# Reading a minibinder's interface with a HAD family phosphatase

The target is a HAD family phosphatase from Candidatus Coproplasma.

Target sequence: MKAVIFDLDGTLLDSMGLWRNAPAKYLKSLGVEAAPDLAEHFLPKTVRGGAEYLKEEYSLSVGLDEIADGVNGIMEDGYRRTIPLKEGVEQLLKALSERGIPMAIATATDRYLAEAALKRLDIAHYFKALCTCTELGVSKSDGPDVYFAAQKLLGVPADQCAVIEDSPHAARMARSAGFFTVGVKDVGGGNDQNKLIAASSVYTQSFVPTENVLKLLGID

Starting binder, 91 residues: GIYEIGGKPIAIDPGDNINDYIIGIILNLLERLEEEYADNEDAVEELEDIMDEVENVDDWDEIEEAVEEFREEFGDDNELIEQILAIVEEQ

Predicted complex (target, then binder):
């Protein structure tokens, strides 16, 4: 592989536990009790898509933009202060950087949240590009556009560009678009690992040791 | 370590049992196959029997034969069946 595109949440960041709880916390702030299955309906969507689900399902009187901002607002403290890197991420980024492998991020998370975490964790300098689904007006479920935007900025053909993902649907989308795909386990996301393995070109339970990930990428 | 399942490299922790991953992947593919044949009661029954055998597998050759029989009877040219057979034949 000659370049790497990283997903953000559940791949670089140990953030999916907080995302599972965010919509219920938002509803509670409105005095609305969440159904037990709320996270399963919310997590596959963009924040905008999740806001549409919340508004319709719970008959909310507030506008979609206010709902989306409210959910993002609950997550903002985590991005600015507390969400850690997943284990082995910093070592992997250093190893790829030392080998001259250009890197980008493709994320469903809004830019201002992503940038806050990248700055706090001091990893922003590793990435040539940060591409967001929101700014492109797309989702990872509807098409590969966010991966192609990152690939274009990296200047590497899709078949020499790896996408690292924790979501089975996102990994399948990237692979069907011609990217080499690495599925990575994320405990907080609760994704079915067998579905992720089936969707991906290769799979890893973690980024530790770094040498295993480099081997899966075909990088010496 | 790094293992191959159906020609796909998989890195798992040394303490994990690779056989559990193999069984889980085959069961997932069989469940997806069952969804494709949901309107055919005989096909569904056969797939459920195969899934029970996979859960308690003793002899992978018996699993292979059962899947090949399903393909001959119900599902020529199905990509899921070919993926299942590729994994089972390696065992």
């Amino acid at each position: 592989m000659k370049a790497v595109i990283f997903d953000l949440d559940g791949t670089l960041l140990d953030s999916m536990g907080l995302w599972r709880n965010a919509p219920a916390k938002y509803l509670k702030s409105l005095g609305v009790e969440a159904a037990p299955d709320l996270a399963e309906h919310f997590l596959p969507k963009t924040v905008r898509g999740g806001a549409e689900y919340l508004k319709e399902e719970y008959s909310l009187s507030v506008g979609l933009d206010e709902i989306a901002d409210g959910v993002n607002g609950i997550m903002e403290d985590g991005y600015r202060r507390t969400i850690p890197l997943k284990e082995g991420v910093e070592q992997l980024l250093k190893a790829l950087s030392e080998r001259g492998i250009p890197m980008a991020i493709a994320t469903a998370t809004d830019r201002y949240l992503a940038e806050a975490a990248l700055k706090r964790l001091d990893i922003a300098h590793y990435f040539k590009a940060l591409c967001t689904c929101t700014e492109l007006g797309v989702s990872k479920s509807d098409g590969p556009d966010v991966y192609f935007a990152a690939q274009k900025l990296l200047g590497v053909p899709a078949d020499q560009c790896a996408v690292i993902e924790d979501s089975p649907h996102a990994a399948r989308m990237a692979r069907s678009a011609g990217f080499f795909t690495v599925g990575v386990k994320d405990v907080g996301g609760g994704n079915d690992q067998n579905k992720l393995i089936a969707a991906s070109s290769v799979y890893t339970q973690s980024f530790v040791p770094t040498e295993n990930v480099l081997k899966l990428l075909g990088i010496d | 370590g790094i293992y191959e399942i159906g020609g796909k490299p998989i890195a798992i922790d040394p303490g994990d049992n690779i056989n559990d991953y193999i069984i889980g992947i085959i069961l997932n593919l069989l469940e997806r196959l069952e969804e494709e044949y949901a309107d055919n009661e005989d096909a569904v029954e056969e797939l459920e029997d195969i899934m029970d055998e996979v859960e308690n597998v003793d002899d992978w050759d018996e699993i292979e034969e059962a899947v090949e029989e399903f393909r001959e009877e119900f599902g020529d040219d199905n990509e899921l069946i070919e993926q299942i057979l590729a994994i089972v034949e390696e065992q």

All structures and binding outcomes here come from computed models of the complex, not from measurements.

## The binder's helices and the loop after its second strand

The first mutant carries E34A, in the binder's first helix, where Glu34 has no steady contact with the target. The swap may leave the binder about as potent as the baseline, meaning the best design so far, which here is the starting one. Alanine makes no steady contact either, so this charge seems dispensable. The swap is not kept.

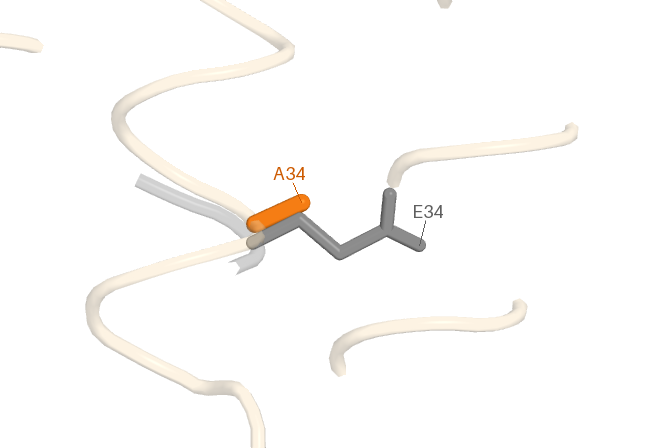
E34A, with no target residue near enough to draw; close-ups show the old side chain in gray, the new one in orange and target residues in blue. Here and below, any dashes link polar atoms that lie close in one sampled model; a bond that most other predictions lack is treated as absent in the text.

D13K reverses a charge in the loop after the binder's second strand. Asp13 rests against the target's Gln205 and hydrogen-bonds to it through the backbone. With this swap, predicted affinity falls. The mutant cannot be placed on the target with confidence, so its contacts are unknown. Perhaps the short aspartate holds the loop in a shape that the long, positive lysine does not. Asp13 stays.

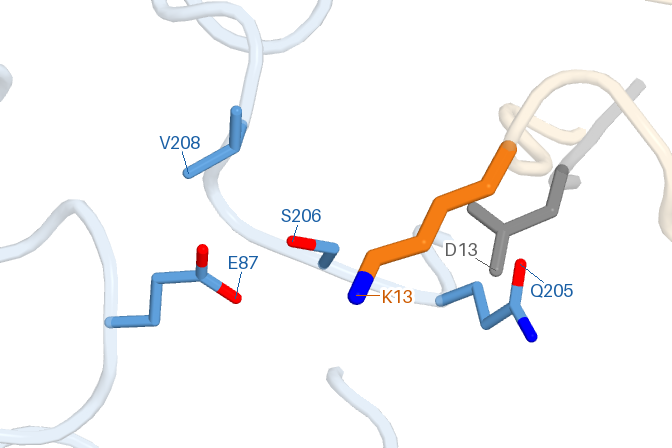
D13K beside the target's Glu87, Gln205, Ser206 and Val208.

Q83N shortens Gln83, a residue in the binder's fourth helix with no lasting target contact. Relative to the baseline, the modelled association is essentially unaltered. Asparagine also stays clear of the target, which probably explains the indifference, and the swap is set aside.

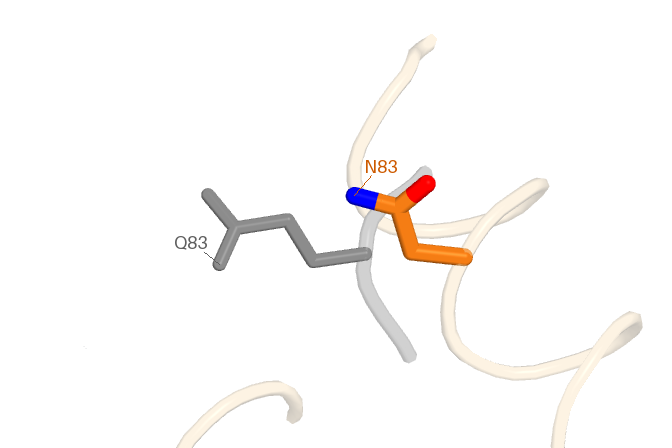
Q83N, with no target residue within drawing range.

## The paired strands

P9L falls in the binder's second strand, where Pro9 lies against the target's Val202 and forms a backbone-to-backbone hydrogen bond with its Tyr203. The binder bearing P9L is predicted to stick better than the baseline. Leu9 retains these interactions and reaches the target's Leu216, although the binder's Ile2 loses touch with that same residue. Since this is more an exchange than a gain, the benefit may come from removing proline's ring, which restricts the backbone and suits strands poorly. P9L enters the baseline.

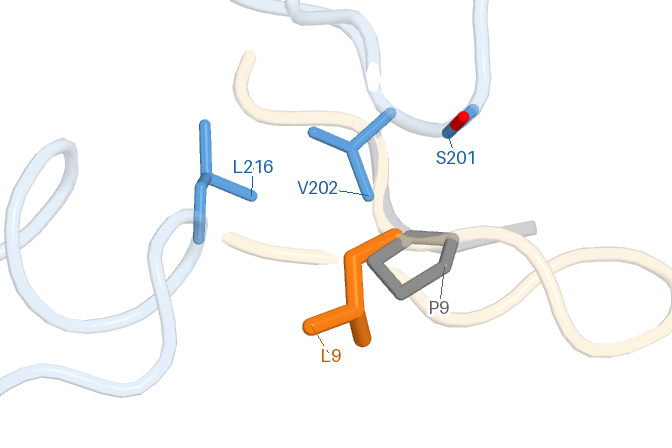
P9L with the target's Ser201, Val202 and Leu216.

Next door, K8R trades one positive side chain for another. The binder's Lys8 hydrogen-bonds to the backbone of the target's Ile197 and Ser200, touches Ser201, and sits near the like-charged Arg175. Compared with the baseline, K8R is predicted to reduce affinity. No reliable bound arrangement emerges. Arginine would preserve the repulsion, and its broader tip may fit poorly where lysine met the target's backbone. The swap is dropped.

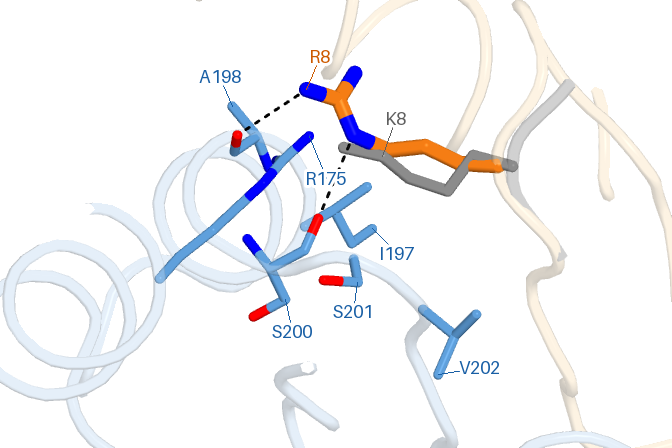
K8R among the target's Arg175, Ile197, Ala198, Ser200, Ser201 and Val202.

A11L/D16N changes the binder's strand and loop together. Ala11 pairs its backbone with the target's Tyr203 and Gln205 and nestles against Thr204, while Asp16 hydrogen-bonds to the target's Gln205. The pair may render the binder far less potent than the baseline, and the model settles on no dependable placement. Leucine could be too large for so close a strand pairing, or the loop could need the aspartate's charge. Neither swap is tested alone, so the cause stays open, and both are discarded.

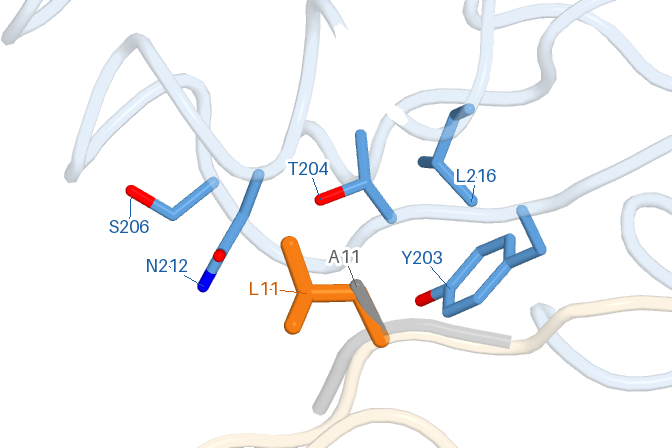
A11L with the target's Tyr203, Thr204, Ser206, Asn212 and Leu216.

L9N puts a polar side chain in place of the binder's Leu9, which contacts the target's Val202 and Leu216 and pairs with the backbone of Tyr203. Through this change, predicted affinity holds steady. Asn9 gives up the side-chain packing but keeps the backbone bond. This suggests that the strand's geometry matters more here than leucine's hydrophobic contacts do. Leu9 remains in the baseline.

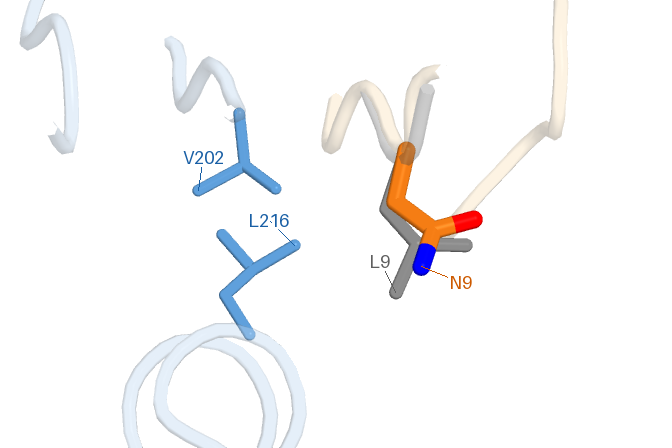
L9N next to the target's Val202 and Leu216.

## The surface around the target's Ile197 and Tyr203

I23V trims a carbon from Ile23, which lies in the binder's first helix and has no consistent target contact. Relative to the baseline, the computed association hardly changes. Valine likewise makes no steady contact, and its similar branched shape probably serves the helix equally well. The swap is not adopted.

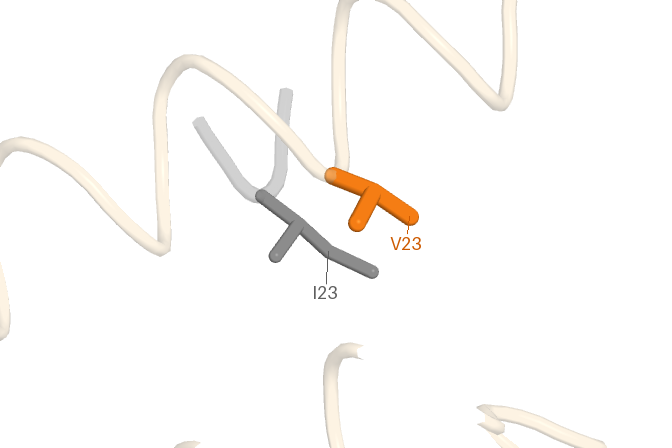
I23V, with no target residue close enough to appear.

Y21K replaces an aromatic ring in the same helix. The binder's Tyr21 leans on the target's Ile197 and hydrogen-bonds to Gln205. The binder bearing Y21K is expected to stick about as well as the baseline. Lys21 only grazes the target's Asn194 and Gln205, so visible contacts disappear at no clear cost. They may contribute little in this baseline, which keeps its tyrosine.

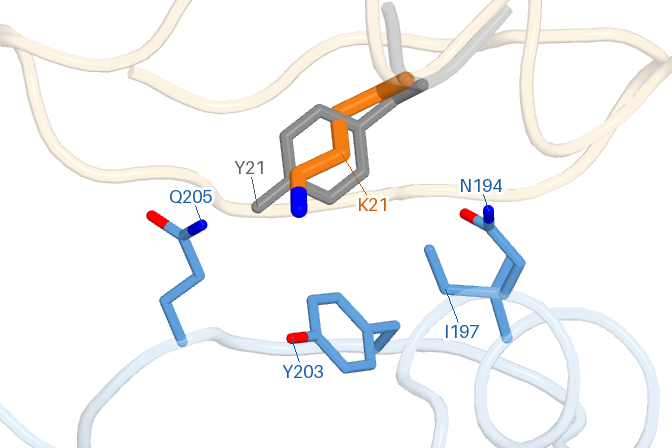
Y21K with the target's Asn194, Ile197, Tyr203 and Gln205.

K8F/I10L alters the binder's second strand on either side of Leu9. Lys8 bonds to the backbone of the target's Ile197 and Ser200 and touches Ser201, close to the positive Arg175. Ile10 contacts the target's Ile197 and Tyr203. Compared with the baseline, the pair is predicted to enhance affinity greatly.

Phe8 spreads across the target's Ile197, Ser201, Val202 and Tyr203, while Leu10 contacts only Tyr203. The binder's first helix also engages differently: Tyr21 meets the target's Tyr203, Ile23 meets its Asn194, and the backbone of Gly24 hydrogen-bonds to Asn194. Meanwhile the binder's Leu9 and Ile25 lose their packing on the target's Leu216 and Ile197, respectively. Trading a repelled charge for a ring on a largely hydrophobic patch is a plausible explanation, but the share due to each swap is unknown. Both join the baseline.

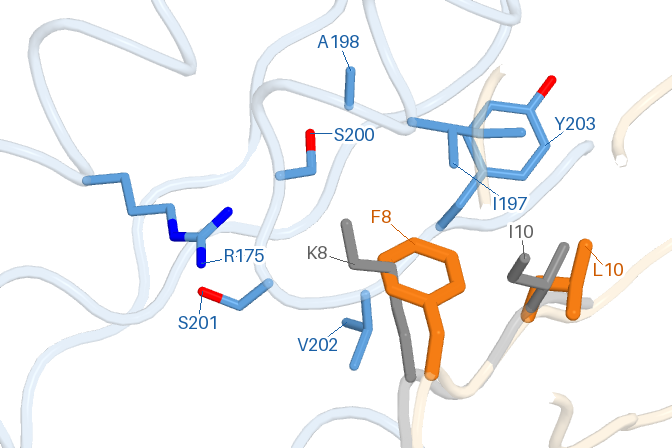
K8F/I10L with target residues including Arg175, Ile197, Ser201, Val202 and Tyr203.

I12S puts a small polar residue at the binder's Ile12, a strand position that sits against the target's Tyr203 and Gln205. The swap may make the binder much less potent than the baseline. The prediction finds no trustworthy way to seat it. Serine probably leaves the tyrosine ring poorly covered, and it may also weaken the strand itself. Ile12 is retained.

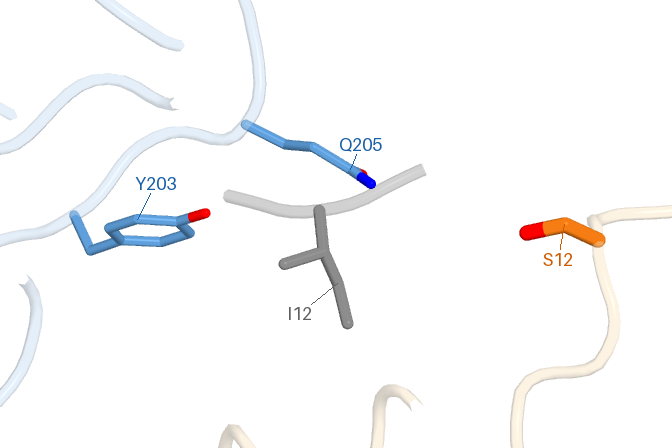
I12S, laid onto the earlier design's pose, with the target's Tyr203 and Gln205.

L9V returns to the binder's Leu9, which now touches the target's Val202 and still pairs with the backbone of Tyr203. With this modification, predicted affinity falls sharply, and the binding mode becomes uncertain. Contacts do not explain this, especially as valine usually favors strands. One possibility is crowding near the backbone: proline's ring and valine's branch both put bulk there, whereas leucine and asparagine branch one carbon farther out. Those residues were tried in different baselines, so the idea is tentative. Leu9 stays.

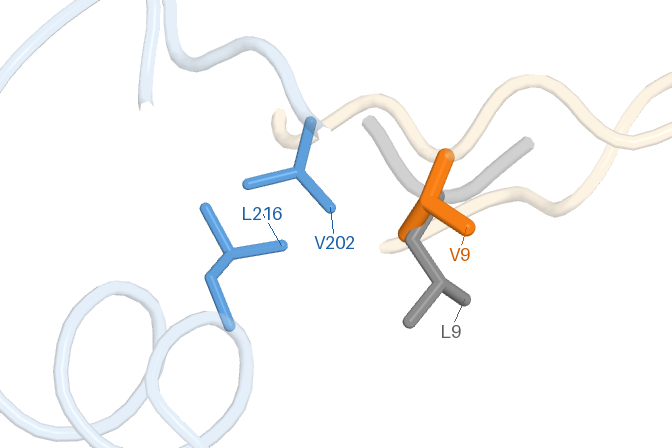
L9V beside the target's Val202 and Leu216.

## Helix packing and the target's Asn194

I25N changes Ile25 in the binder's first helix, a residue that now only brushes the target's Ile197. Relative to the baseline, the modelled association is much weaker. Asn25 brushes the same residue, so the contacts offer no explanation. Isoleucine may support the binder's own hydrophobic core, a job for which polar asparagine is ill suited. The swap is rejected.

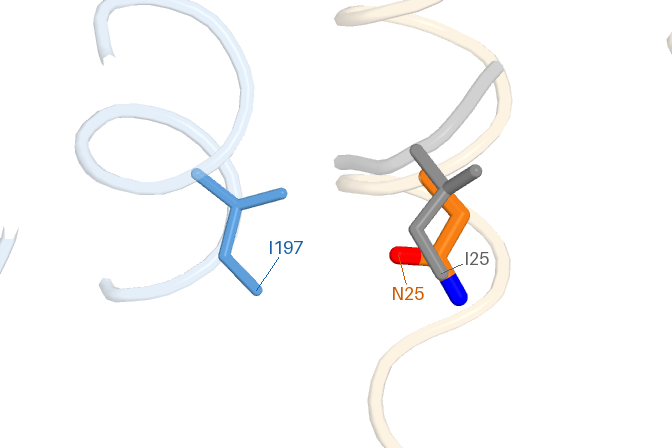
I25N near the target's Ile197.

G24I adds a branched side chain at the binder's Gly24, whose backbone hydrogen-bonds to the target's Asn194. The binder bearing G24I is predicted to stick far worse than the baseline. Ile24 presses on Asn194, but the hydrogen bond is gone. The binder also loses the contacts of Tyr21 with the target's Tyr203, of Ile23 with its Asn194, and of Asn28 with the backbone of its Ile197. The added bulk seems to wedge the helix away, and the swap is left behind.

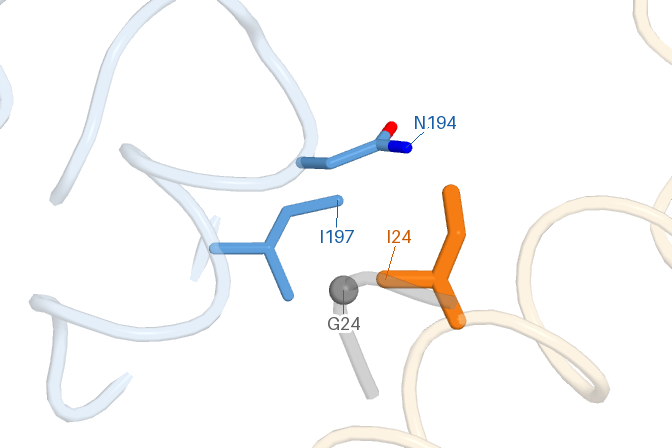
G24I with the target's Asn194 and Ile197.

G24A adds just a methyl group to the same glycine, again at its backbone bond with the target's Asn194. Compared with the baseline, it is predicted to reduce affinity severely. Ala24 touches the target's Asn194 and Ile197, yet the hydrogen bond again disappears, as do the binder's Tyr21 contact with Tyr203 and its Ile23 contact with Asn194. Alanine normally suits a helix better than glycine, so the likely problem is a lack of room for any side chain. Gly24 stays.

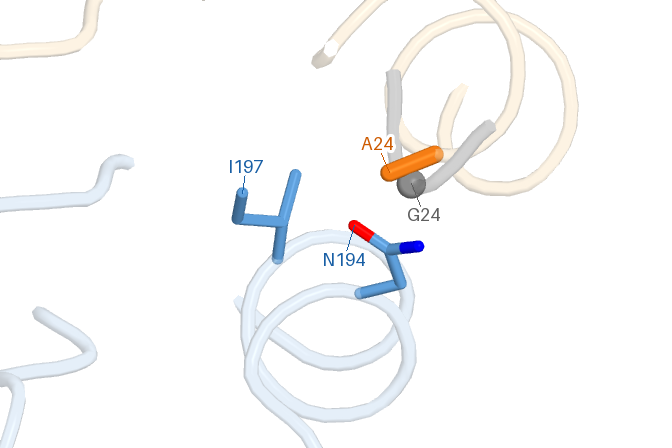
G24A against the target's Asn194 and Ile197.

F8W/R32H combines a swap in the binder's strand with another in its first helix. Phe8 covers the target's Ile197, Ser201, Val202 and Tyr203, while Arg32 makes only glancing contact with its Arg175. Together the swaps may leave the binder far less potent than the baseline. No convincing complex is predicted. Tryptophan might overfill the space that phenylalanine occupies, but an effect of histidine cannot be excluded. Neither is carried forward.

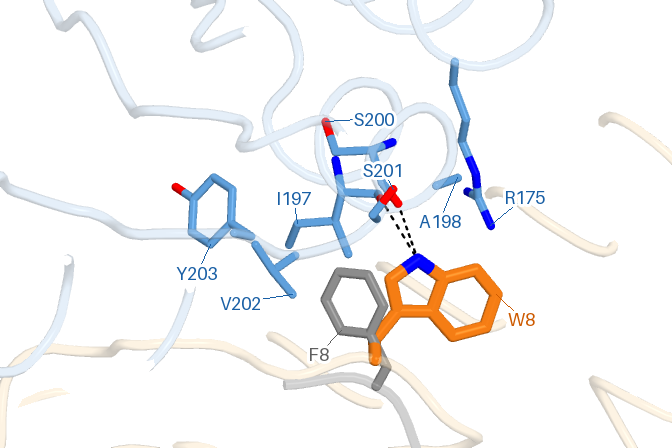
F8W among target residues including Arg175, Ile197, Ser201, Val202 and Tyr203.

I87L moves a side-chain branch in the binder's fourth helix, where Ile87 has no steady target contact. Through this swap, predicted affinity rises. Leu87 also stays off the target, but the first helix gains contacts: the backbone of Asp20 hydrogen-bonds to the target's Gln193, Tyr21 touches that same residue, and Glu31 meets the target's Ala198. The binder's Ile12 loses its contact with the target's Gln205. The effect is presumably indirect, perhaps through internal repacking that adjusts the first helix. I87L is kept.

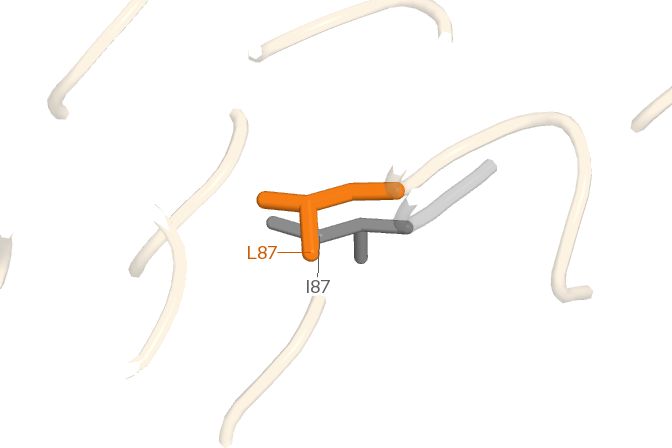
I87L, with no target residue near enough to show.

## The whole interface

The best design overall carries K8F/P9L/I10L/I87L. Its interface is modelled with confidence, and it is predicted to bind far better than the starting design.

Final sequence: GIYEIGGFLLAIDPGDNINDYIIGIILNLLERLEEEYADNEDAVEELEDIMDEVENVDDWDEIEEAVEEFREEFGDDNELIEQILALVEEQ

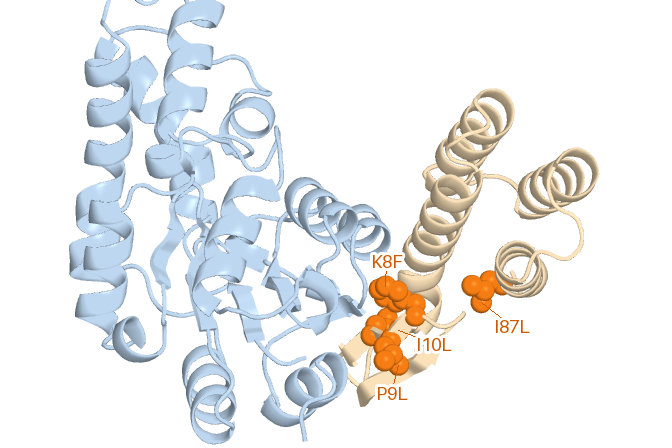
The whole final complex, with the target in pale blue, the binder in pale orange and the side chains that differ from the start as orange spheres.

The predictions favor a binder that lays a strand along the target's Val202 to Gln205, with backbone bonds from binder positions 9 and 11. They favor hydrophobic cover for the target's Ile197 and Tyr203: phenylalanine at binder position 8 together with leucine at 10, and isoleucine at 12. Position 9 does well with leucine and, in an earlier baseline, asparagine. Asp13 is worth keeping in the loop by the target's Gln205, as are Ala11 and Asp16, though those two were only changed together.

In the binder's first helix, the models favor glycine at 24 for a close approach to the target's Asn194, and hydrophobic isoleucine at 25. Leucine at 87 appears to help from a distance. In the final model, the binder's Asn28 bonds to the target's backbone, and its Glu31 and Glu35 form salt bridges with the target's Arg172 and Arg175, respectively, though no mutant tests these roles.

The predictions argue against a positive charge at binder positions 8 or 13, proline or valine at 9, serine at 12, asparagine at 25, and even a small side chain at 24. Extra bulk at 11, or a ring larger than phenylalanine's at 8, is also suspect, but that evidence comes only from paired swaps.